# Substitutions in an antibody Fv against a DUF5615 protein

The target was a bacterial DUF5615 domain-containing protein.

Target sequence: MARFYGNENLPLPVVEHLRNLGHDVLTSKDAGNANRRIPDEDVLEFAKETGRAVLTLNRVDFVRLHRKVSGIHAGIVTCTEDSDFVALADRVHDVISTLTNLDGVLVRITKTGHSIDPQPNDLPQ

Starting Fv, numbered sequentially along each chain: VH: QVQLQESGPGLVKPSQTLSLTCSFSGFSFSTDMATVGWIRQPSGKGLEWLAYIYWDDDTDYNPSLKSRLTISKDTSKNQVSLKITSVTAADTAVYFCARVEHGSLAYWGQGTLVTVSS VL: DIQMTQSTSSLSASVGDRVTITCRASQRIGKALAWYQQKPGKAVKLLIYYASSLQSGVPSRFSGSGSGTDYTLTISSLQQEDFATYFCQQVLRGPHTFGQGTKLEIK

This is the structural model for those sequences.
């Protein structure tokens, strides 16, 4: 089970379903950071300081940020938008459950698949 | 200040394609990663969600209407379009566009009436 | 599909009254519930999101509560401008269905 920092745009039903699945999700509201103007760099640094992967719908900026910081973070999980919040949370859970450590990892999740960068050492080649 | 405005043909004949445009200001797909939706309300009836379009061109449709609906956007013009093919009298309604925040329809247009009549 | 039921289609009330409007989901929706106000000639207005969170610019006399399948919108002291039709909507999963509406009329 993973420890997440959910940024401000993450819908509450997604957060609640992930918590029901056993994940530790800290929201920007929970952290007192409910300010829509916090730079993405500071979001990532806060998550790192608290040992949490960022969970976000803002995939463009966080994919760019992953590259900019050369993977120095506690994890980034990006998702595409979905009006089915239960399905979105289930996909996050299913992918993350295959991983033991999110440090430095970018996980990109879409409705139809996912990618992991860098790939885990133990994945079949 | 967020504002949305619908425009449409007013009157459409059965079997034709209904085309609607939503023009908006006060936000953008590129800078706000916005989601825009369409909702309709037949006269004297409830509201029906039709579709969402996301900043990244992904879409979600009402399954009961999906085969007849196409939502699209023009990011540079701050516009969203909806097309409904093969219309019938059941498609007569007021059509609204709205910006989504927190999973909810936070800002709505005034609506535009479309009548399907032979 | 998740059906949303507003059992009361219309209510009569006077200025100053406390008004409660109810909404029931056909299955648990985890507080993924919004409340809207519709007046003739005006844009529809979001009042409450996530069952109980007040939208910016909405007067504090509006409040939302509930969990599971049962949700309420409360107007603590009714004002002249509050006479309107009120809709709930589930936003947990598509299709994002609405209740039938509750019309609040002058008594």
């Amino acid at each position: 089970m993973a420890r997440f920092y959910g940024n401000e745009n993450l819908p509450l039903p997604v957060v609640e379903h992930l918590r029901n699945l056993g994940h530790d999700v800290l929201t920007s509201k929970d952290a007192g950071n409910a300010n829509r103007r916090i730079p993405d760099e500071d979001v990532l640094e806060f998550a790192k300081e608290t040992g949490r992967a960022v969970l976000t719908l803002n995939r463009v900026d966080f994919v760019r940020l992953h590259r900019k910081v050369s993977g120095i973070h506690a994890g980034i999980v990006t998702c595409t938008e979905d009006s089915d919040f239960v399905a979105l949370a289930d996909r996050v859970h299913d992918v993350i459950s295959t991983l033991t450590n999110l440090d430095g990892v970018l996980v990109r999740i879409t409705k139809t698949g996912h990618s992991i960068d860098p790939q885990p050492n133990d994945l079949p080649q | 200040q967020v504002q949305l405005q619908e425009s449409g043909p007013g009157l459409v004949k059965p079997s034709q394609t209904l085309s609607l445009t939503c023009s908006f200001s006060g936000f953008s797909f590129s800078t706000d990663m916005a989601t825009v939706g369409w909702i309709r309300q037949p006269s004297g009836k409830g509201l029906e969600w039709l579709a969402y379009i996301y900043w990244d061109d992904d879409t979600d449709y009402n399954p009961s209407l999906k085969s007849r609906l196409t939502i699209s956007k023009d990011t540079s013009k701050n516009q969203v379009s909806l097309k409904i093919t093969s219309v019938t009298a059941a498609d007569t309604a007021v059509y609204f566009c709205a910006r989504v925040e927190h999973g909810s329809l936070a800002y709505w247009g005034q609506g535009t009436l479309v009548t399907v009549s032979s | 599909d998740i059906q949303m039921t507003q059992s009361t289609s219309s209510l009569s009330a006077s200025v100053g009254d406390r008004v409660t409007i109810t909404c029931r989901a056909s299955q648990r929706i985890g507080k993924a519930l919004a409340w809207y106000q519709q007046k003739p000639g005006k844009a529809v207005k979001l009042l409450i999101y996530y069952a109980s969170s007040l939208q910016s610019g909405v007067p504090s006399r509006f409040s939302g509560s509930g969990s599971g399948t049962d949700y309420t919108l409360t107007i603590s002291s009714l004002q002249q401008e509050d006479f309107a039709t009120y809709f709930c909507q589930q936003v947990l999963r598509g299709p994002h269905t609405f209740g039938q509406g509750t019309k609040l009329e002058i008594k």

All structures and outcomes described here were computed, and none was measured by experiment.

Design 1. Heavy-chain His102Gln, in CDR-H3, was predicted to be strongly affinity-enhancing. The histidine had made no lasting contact, whereas glutamine hydrogen-bonded to the backbone of target Glu8. Its flexible amide probably reached that loop more easily than the ring could. Although light-chain Tyr50 lost its packing on target Pro11 and its hydrogen bond to the target Leu12 backbone, this design became the parent, the base for further substitutions.

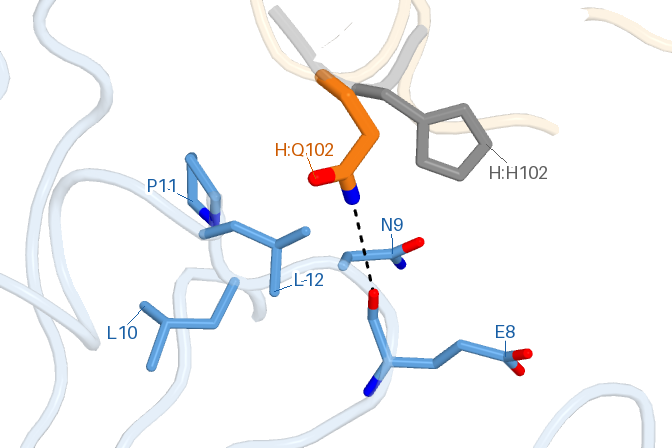
Heavy-chain His102Gln near target Glu8 to Leu12, with the old side chain gray, the new one orange and target residues blue. The close-ups each come from a single predicted structure, whose polar contacts are dashed; the text goes by what most predictions agree on, which may be fewer bonds.

Design 2. The model suggested that heavy-chain Tyr54Asp, in CDR-H2, left affinity far lower than the parent's. Tyrosine had rested against target Glu81 and hydrogen-bonded to the backbone of target Ser83. The variant could not be placed reliably and was dropped. Plausibly, aspartate was too short for either contact and brought a negative charge toward an acidic loop.

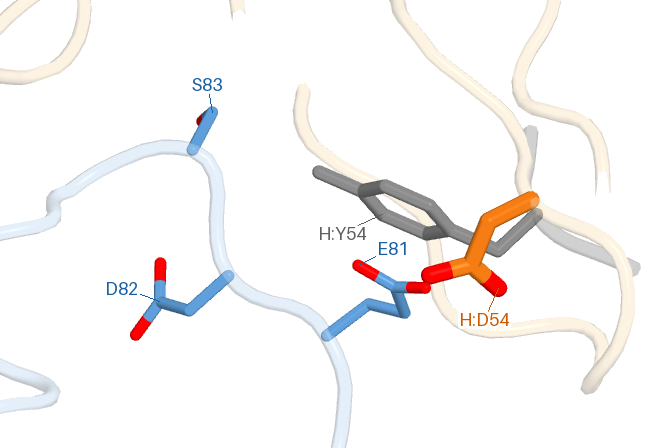
Heavy-chain Tyr54Asp laid onto the parent's pose, with target Glu81, Asp82 and Ser83.

Design 3. The binder bearing heavy-chain Met33Ser, in CDR-H1, was predicted to underperform the parent by a wide margin. Methionine had packed against target Asn58, while serine gave no dependable binding geometry. Removing a long nonpolar side chain may have loosened the interface or the antibody's own loops, though the contacts did not establish the cause. Methionine stayed.

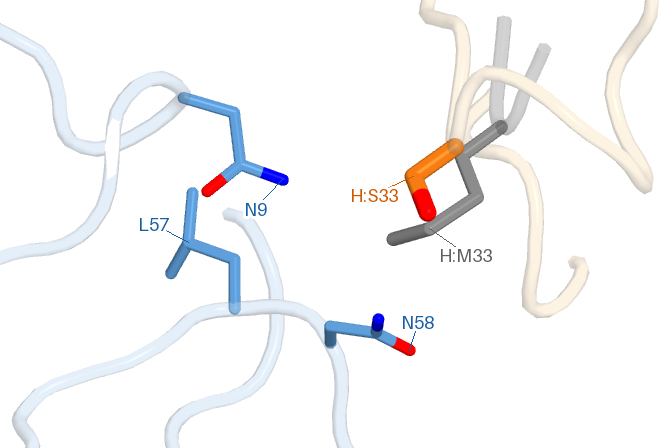
Heavy-chain Met33Ser with target Asn9, Leu57 and Asn58.

Design 4. The light-chain Leu92Phe variant, altered in CDR-L3, was expected to associate with the target much less readily than the parent. Leucine had lain against target Val86 and shared a backbone-to-backbone hydrogen bond with target Phe85. With phenylalanine, no convincing complex emerged, perhaps because the larger, rigid ring held the two backbones apart. Leucine was kept.

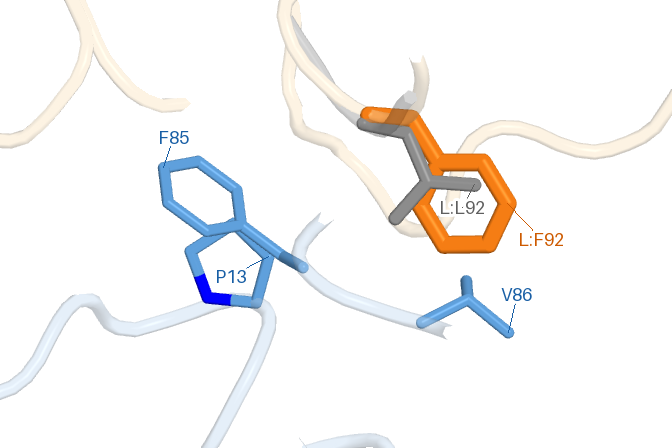
Light-chain Leu92Phe laid onto the parent's pose, with target Pro13, Phe85 and Val86.

Design 5. Light-chain Tyr50Phe, in CDR-L2, was computed to be affinity-enhancing. The parent's tyrosine had packed against the target helix at Leu12 and Pro13, and phenylalanine extended that packing to Glu16. Tyrosine had already lost its hydrogen bond in design 1, so shedding the hydroxyl probably made the ring easier to bury. A backbone hydrogen bond from heavy-chain Thr59 to target Lys111 disappeared, but this design became the parent.

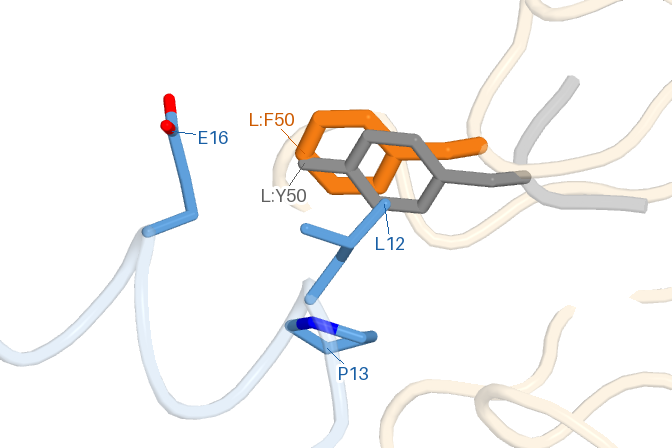
Light-chain Tyr50Phe with target Leu12, Pro13 and Glu16.

Design 6. According to the model, heavy-chain Trp55Asn, in CDR-H2, left affinity lower than before. In the parent, tryptophan had covered target Val60 and Glu81 and hydrogen-bonded to the latter. Asparagine only grazed Glu81. Heavy-chain Met33 gained a contact with target Asn9, but this apparently could not replace the broad indole surface, and tryptophan remained.

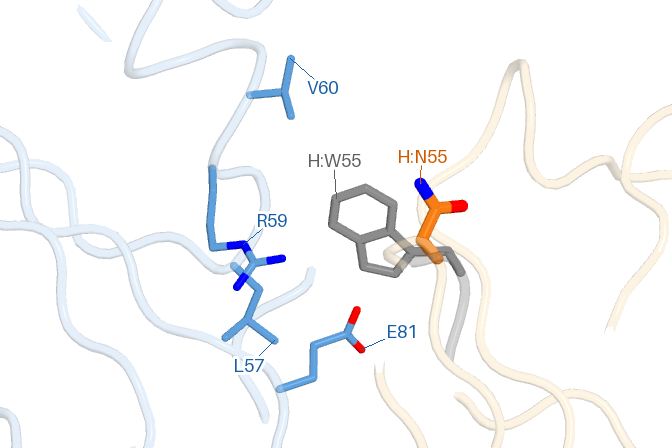
Heavy-chain Trp55Asn with target Arg59, Val60 and Glu81.

Design 7. The binder bearing light-chain Leu92His fell far short of the parent in predicted binding. Leucine's contacts with target Phe85 and Val86 gave way to an uncertain placement, so leucine again stayed. Both a polar and a nonpolar ring had now fared poorly here, which pointed to shape more than polarity as the likely problem.

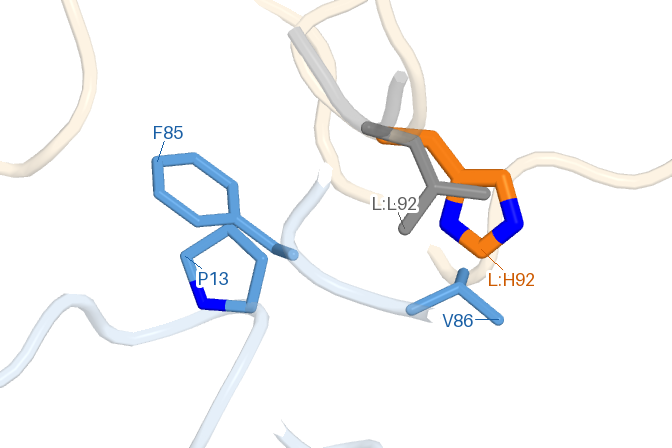
Light-chain Leu92His laid onto the parent's pose, with target Pro13, Phe85 and Val86.

Design 8. With light-chain Ala32Ile, in CDR-L1, the Fv was expected to associate far less readily than the parent. Alanine had sat against target Pro13, whereas the isoleucine variant had no trustworthy orientation on the target. A space that suited a methyl group probably could not take a larger, branched side chain. The parent was unchanged.

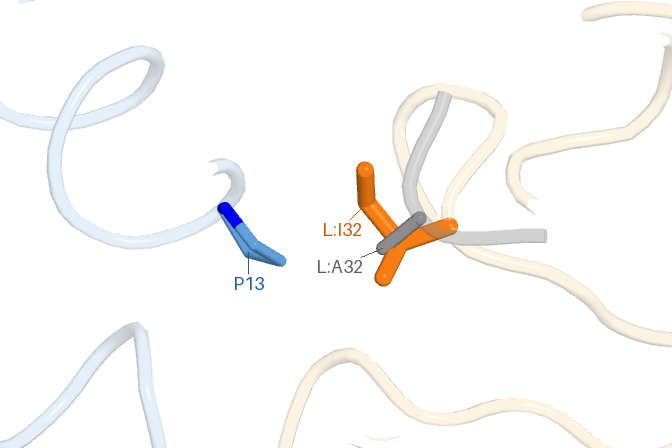
Light-chain Ala32Ile with target Pro13.

Design 9. Heavy-chain Asp58Tyr, in CDR-H2, was predicted to be strongly affinity-reducing. Aspartate had formed a salt bridge with target Lys111. The tyrosine variant yielded no reliable complex and was set aside. The substitution both removed a complementary charge and added bulk, and either could have been responsible.

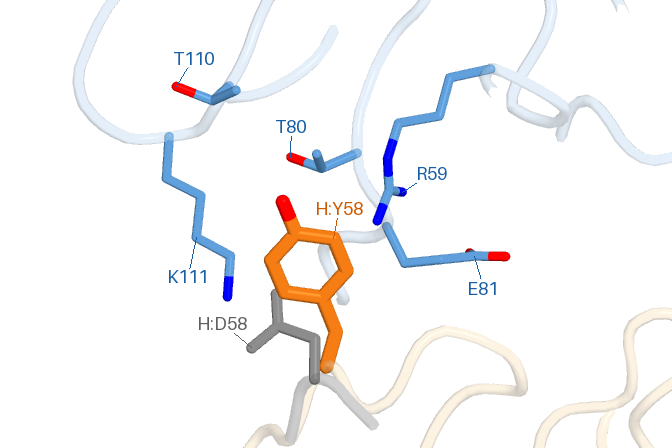
Heavy-chain Asp58Tyr laid onto the parent's pose, with target Arg59, Glu81 and Lys111.

Design 10. The model suggested that light-chain Lys31Ser, in CDR-L1, raised affinity above the parent's. Lysine had found no stable partner. Serine packed against target Leu12 and hydrogen-bonded to target Glu16 through both backbone and side chain, probably because it was small enough to settle close to the helix. Elsewhere, heavy-chain Asp58 gained packing on target Lys111, light-chain Phe50 reached target Pro11, and light-chain His96 hydrogen-bonded to target Ser83. Heavy-chain Met33 and Trp55 let go of target Asn58 and Glu81, respectively. This design became the parent.

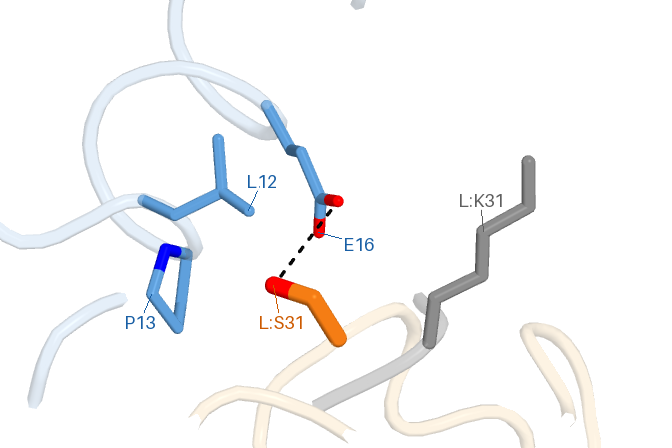
Light-chain Lys31Ser with target Leu12, Pro13 and Glu16.

Design 11. The binder bearing heavy-chain Asp60Glu, in CDR-H2, was predicted to perform about like the parent. Both acids formed a salt bridge with target Lys111, hydrogen-bonded to the side chain and backbone of target Ser83, and lay near the like charge of target Asp82. Heavy-chain Met33 regained target Asn58, while heavy-chain Asp58 lost its packing on Lys111. The carboxylate seemed to matter more than side-chain length, and aspartate was retained.

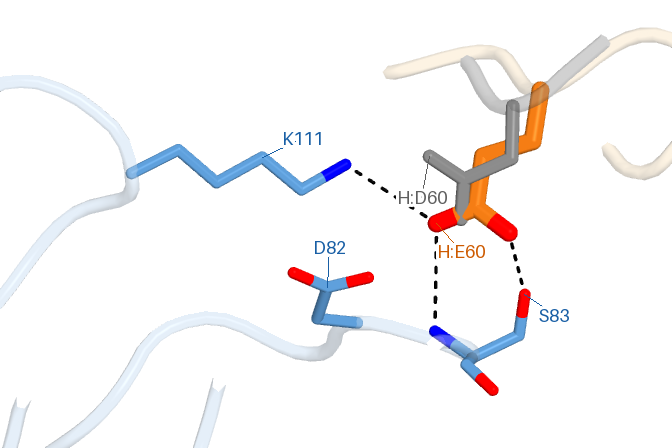
Heavy-chain Asp60Glu with target Asp82, Ser83 and Lys111.

Design 12. The light-chain Arg93Lys variant, altered in CDR-L3, was expected to associate about as readily as the parent. Arginine had packed against target Asp84 and Val86 and formed a salt bridge with Asp84. Lysine kept only the packing on Asp84, while heavy-chain Met33 again met target Asn58. The contacts did not fully explain the tolerance, though a nearby positive charge may have sufficed. Arginine stayed.

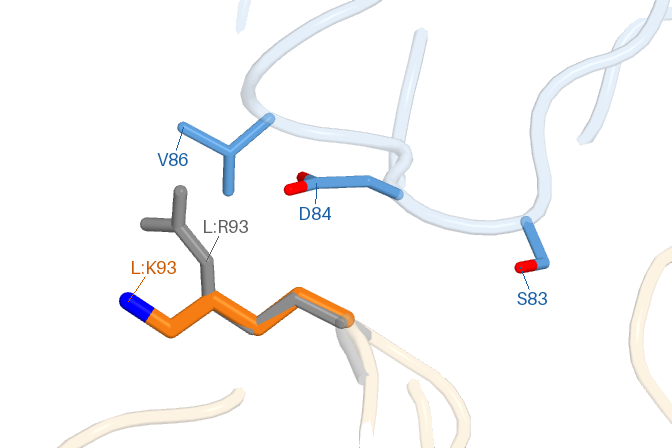
Light-chain Arg93Lys with target Ser83, Asp84 and Val86.

Design 13. Light-chain Ser31Ile was computed to be sharply affinity-reducing. Isoleucine packed against target Leu12 and Glu16 but made neither of serine's hydrogen bonds to Glu16. Heavy-chain Met33 and Trp55 recovered the contacts lost in design 10, and heavy-chain Asp58 lost its packing on target Lys111. Serine was kept, and its advantage over both lysine and isoleucine suggested that this site rewarded a compact hydrogen-bond donor.

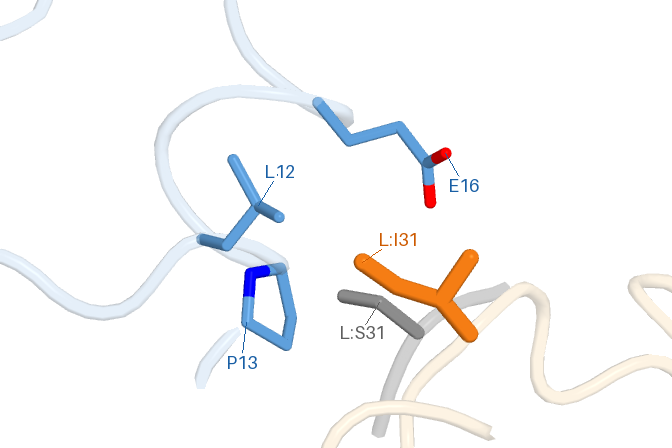
Light-chain Ser31Ile with target Leu12, Pro13 and Glu16.

Design 14. In the model, heavy-chain Asp56Trp, in CDR-H2, left affinity far below the parent's. Aspartate's salt bridge with target Arg59 was exchanged for packing against target Thr80 and Glu81. Heavy-chain Asp60 also lost its hydrogen bond to the target Ser83 backbone, and light-chain Arg93 its salt bridge with target Asp84. The bulky ring may thus have shifted the interface besides removing a charge pair. It was not carried forward.

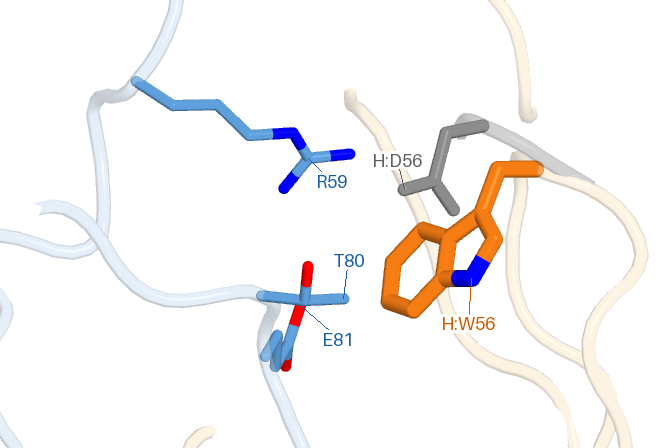
Heavy-chain Asp56Trp with target Arg59, Thr80 and Glu81.

The best overall was design 10, carrying heavy-chain His102Gln + light-chain Lys31Ser + light-chain Tyr50Phe. Its interface was modelled with confidence, and its predicted binding was far better than the starting Fv's.

Final sequence: VH: QVQLQESGPGLVKPSQTLSLTCSFSGFSFSTDMATVGWIRQPSGKGLEWLAYIYWDDDTDYNPSLKSRLTISKDTSKNQVSLKITSVTAADTAVYFCARVEQGSLAYWGQGTLVTVSS VL: DIQMTQSTSSLSASVGDRVTITCRASQRIGSALAWYQQKPGKAVKLLIYFASSLQSGVPSRFSGSGSGTDYTLTISSLQQEDFATYFCQQVLRGPHTFGQGTKLEIK

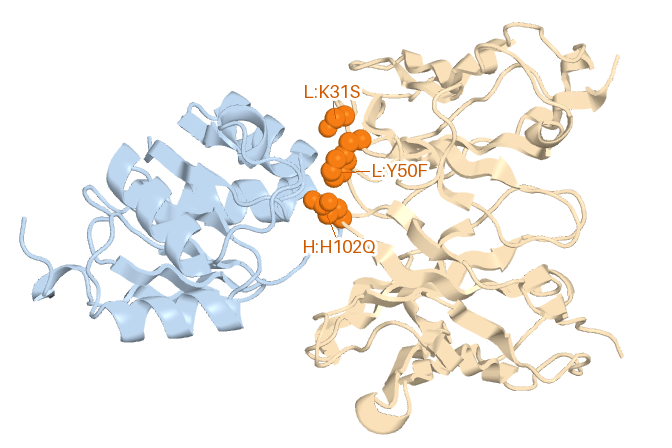
The whole final complex, with the target pale blue, the binder pale orange and side chains that differ from the start as orange spheres.

Along the target helix bearing Leu12, Pro13 and Glu16, the predictions favored a close-fitting light chain, with a small hydrogen-bond donor at 31, alanine at 32 and a nonpolar aromatic ring at 50. Near target Ser83 to Val86, they favored light-chain leucine at 92 and accepted either arginine or lysine at 93. Light-chain His96 and heavy-chain Tyr52 also contacted Ser83 but were never varied.

On the heavy chain, the predictions favored aromatics at 54 and 55, facing target Glu81, Ser83 and Arg59, and acids at 56, 58 and 60, paired with target Arg59 and Lys111. Either acid served at 60. Glutamine at 102 and methionine at 33 were also preferred, although neither held a steady target contact in the final model, so their roles remained uncertain. The changes to avoid were rings at light-chain 92, branched bulk at light-chain 31 or 32, small polar residues at heavy-chain 33, 54 or 55, and aromatics in place of the salt-bridging aspartates at heavy-chain 56 and 58.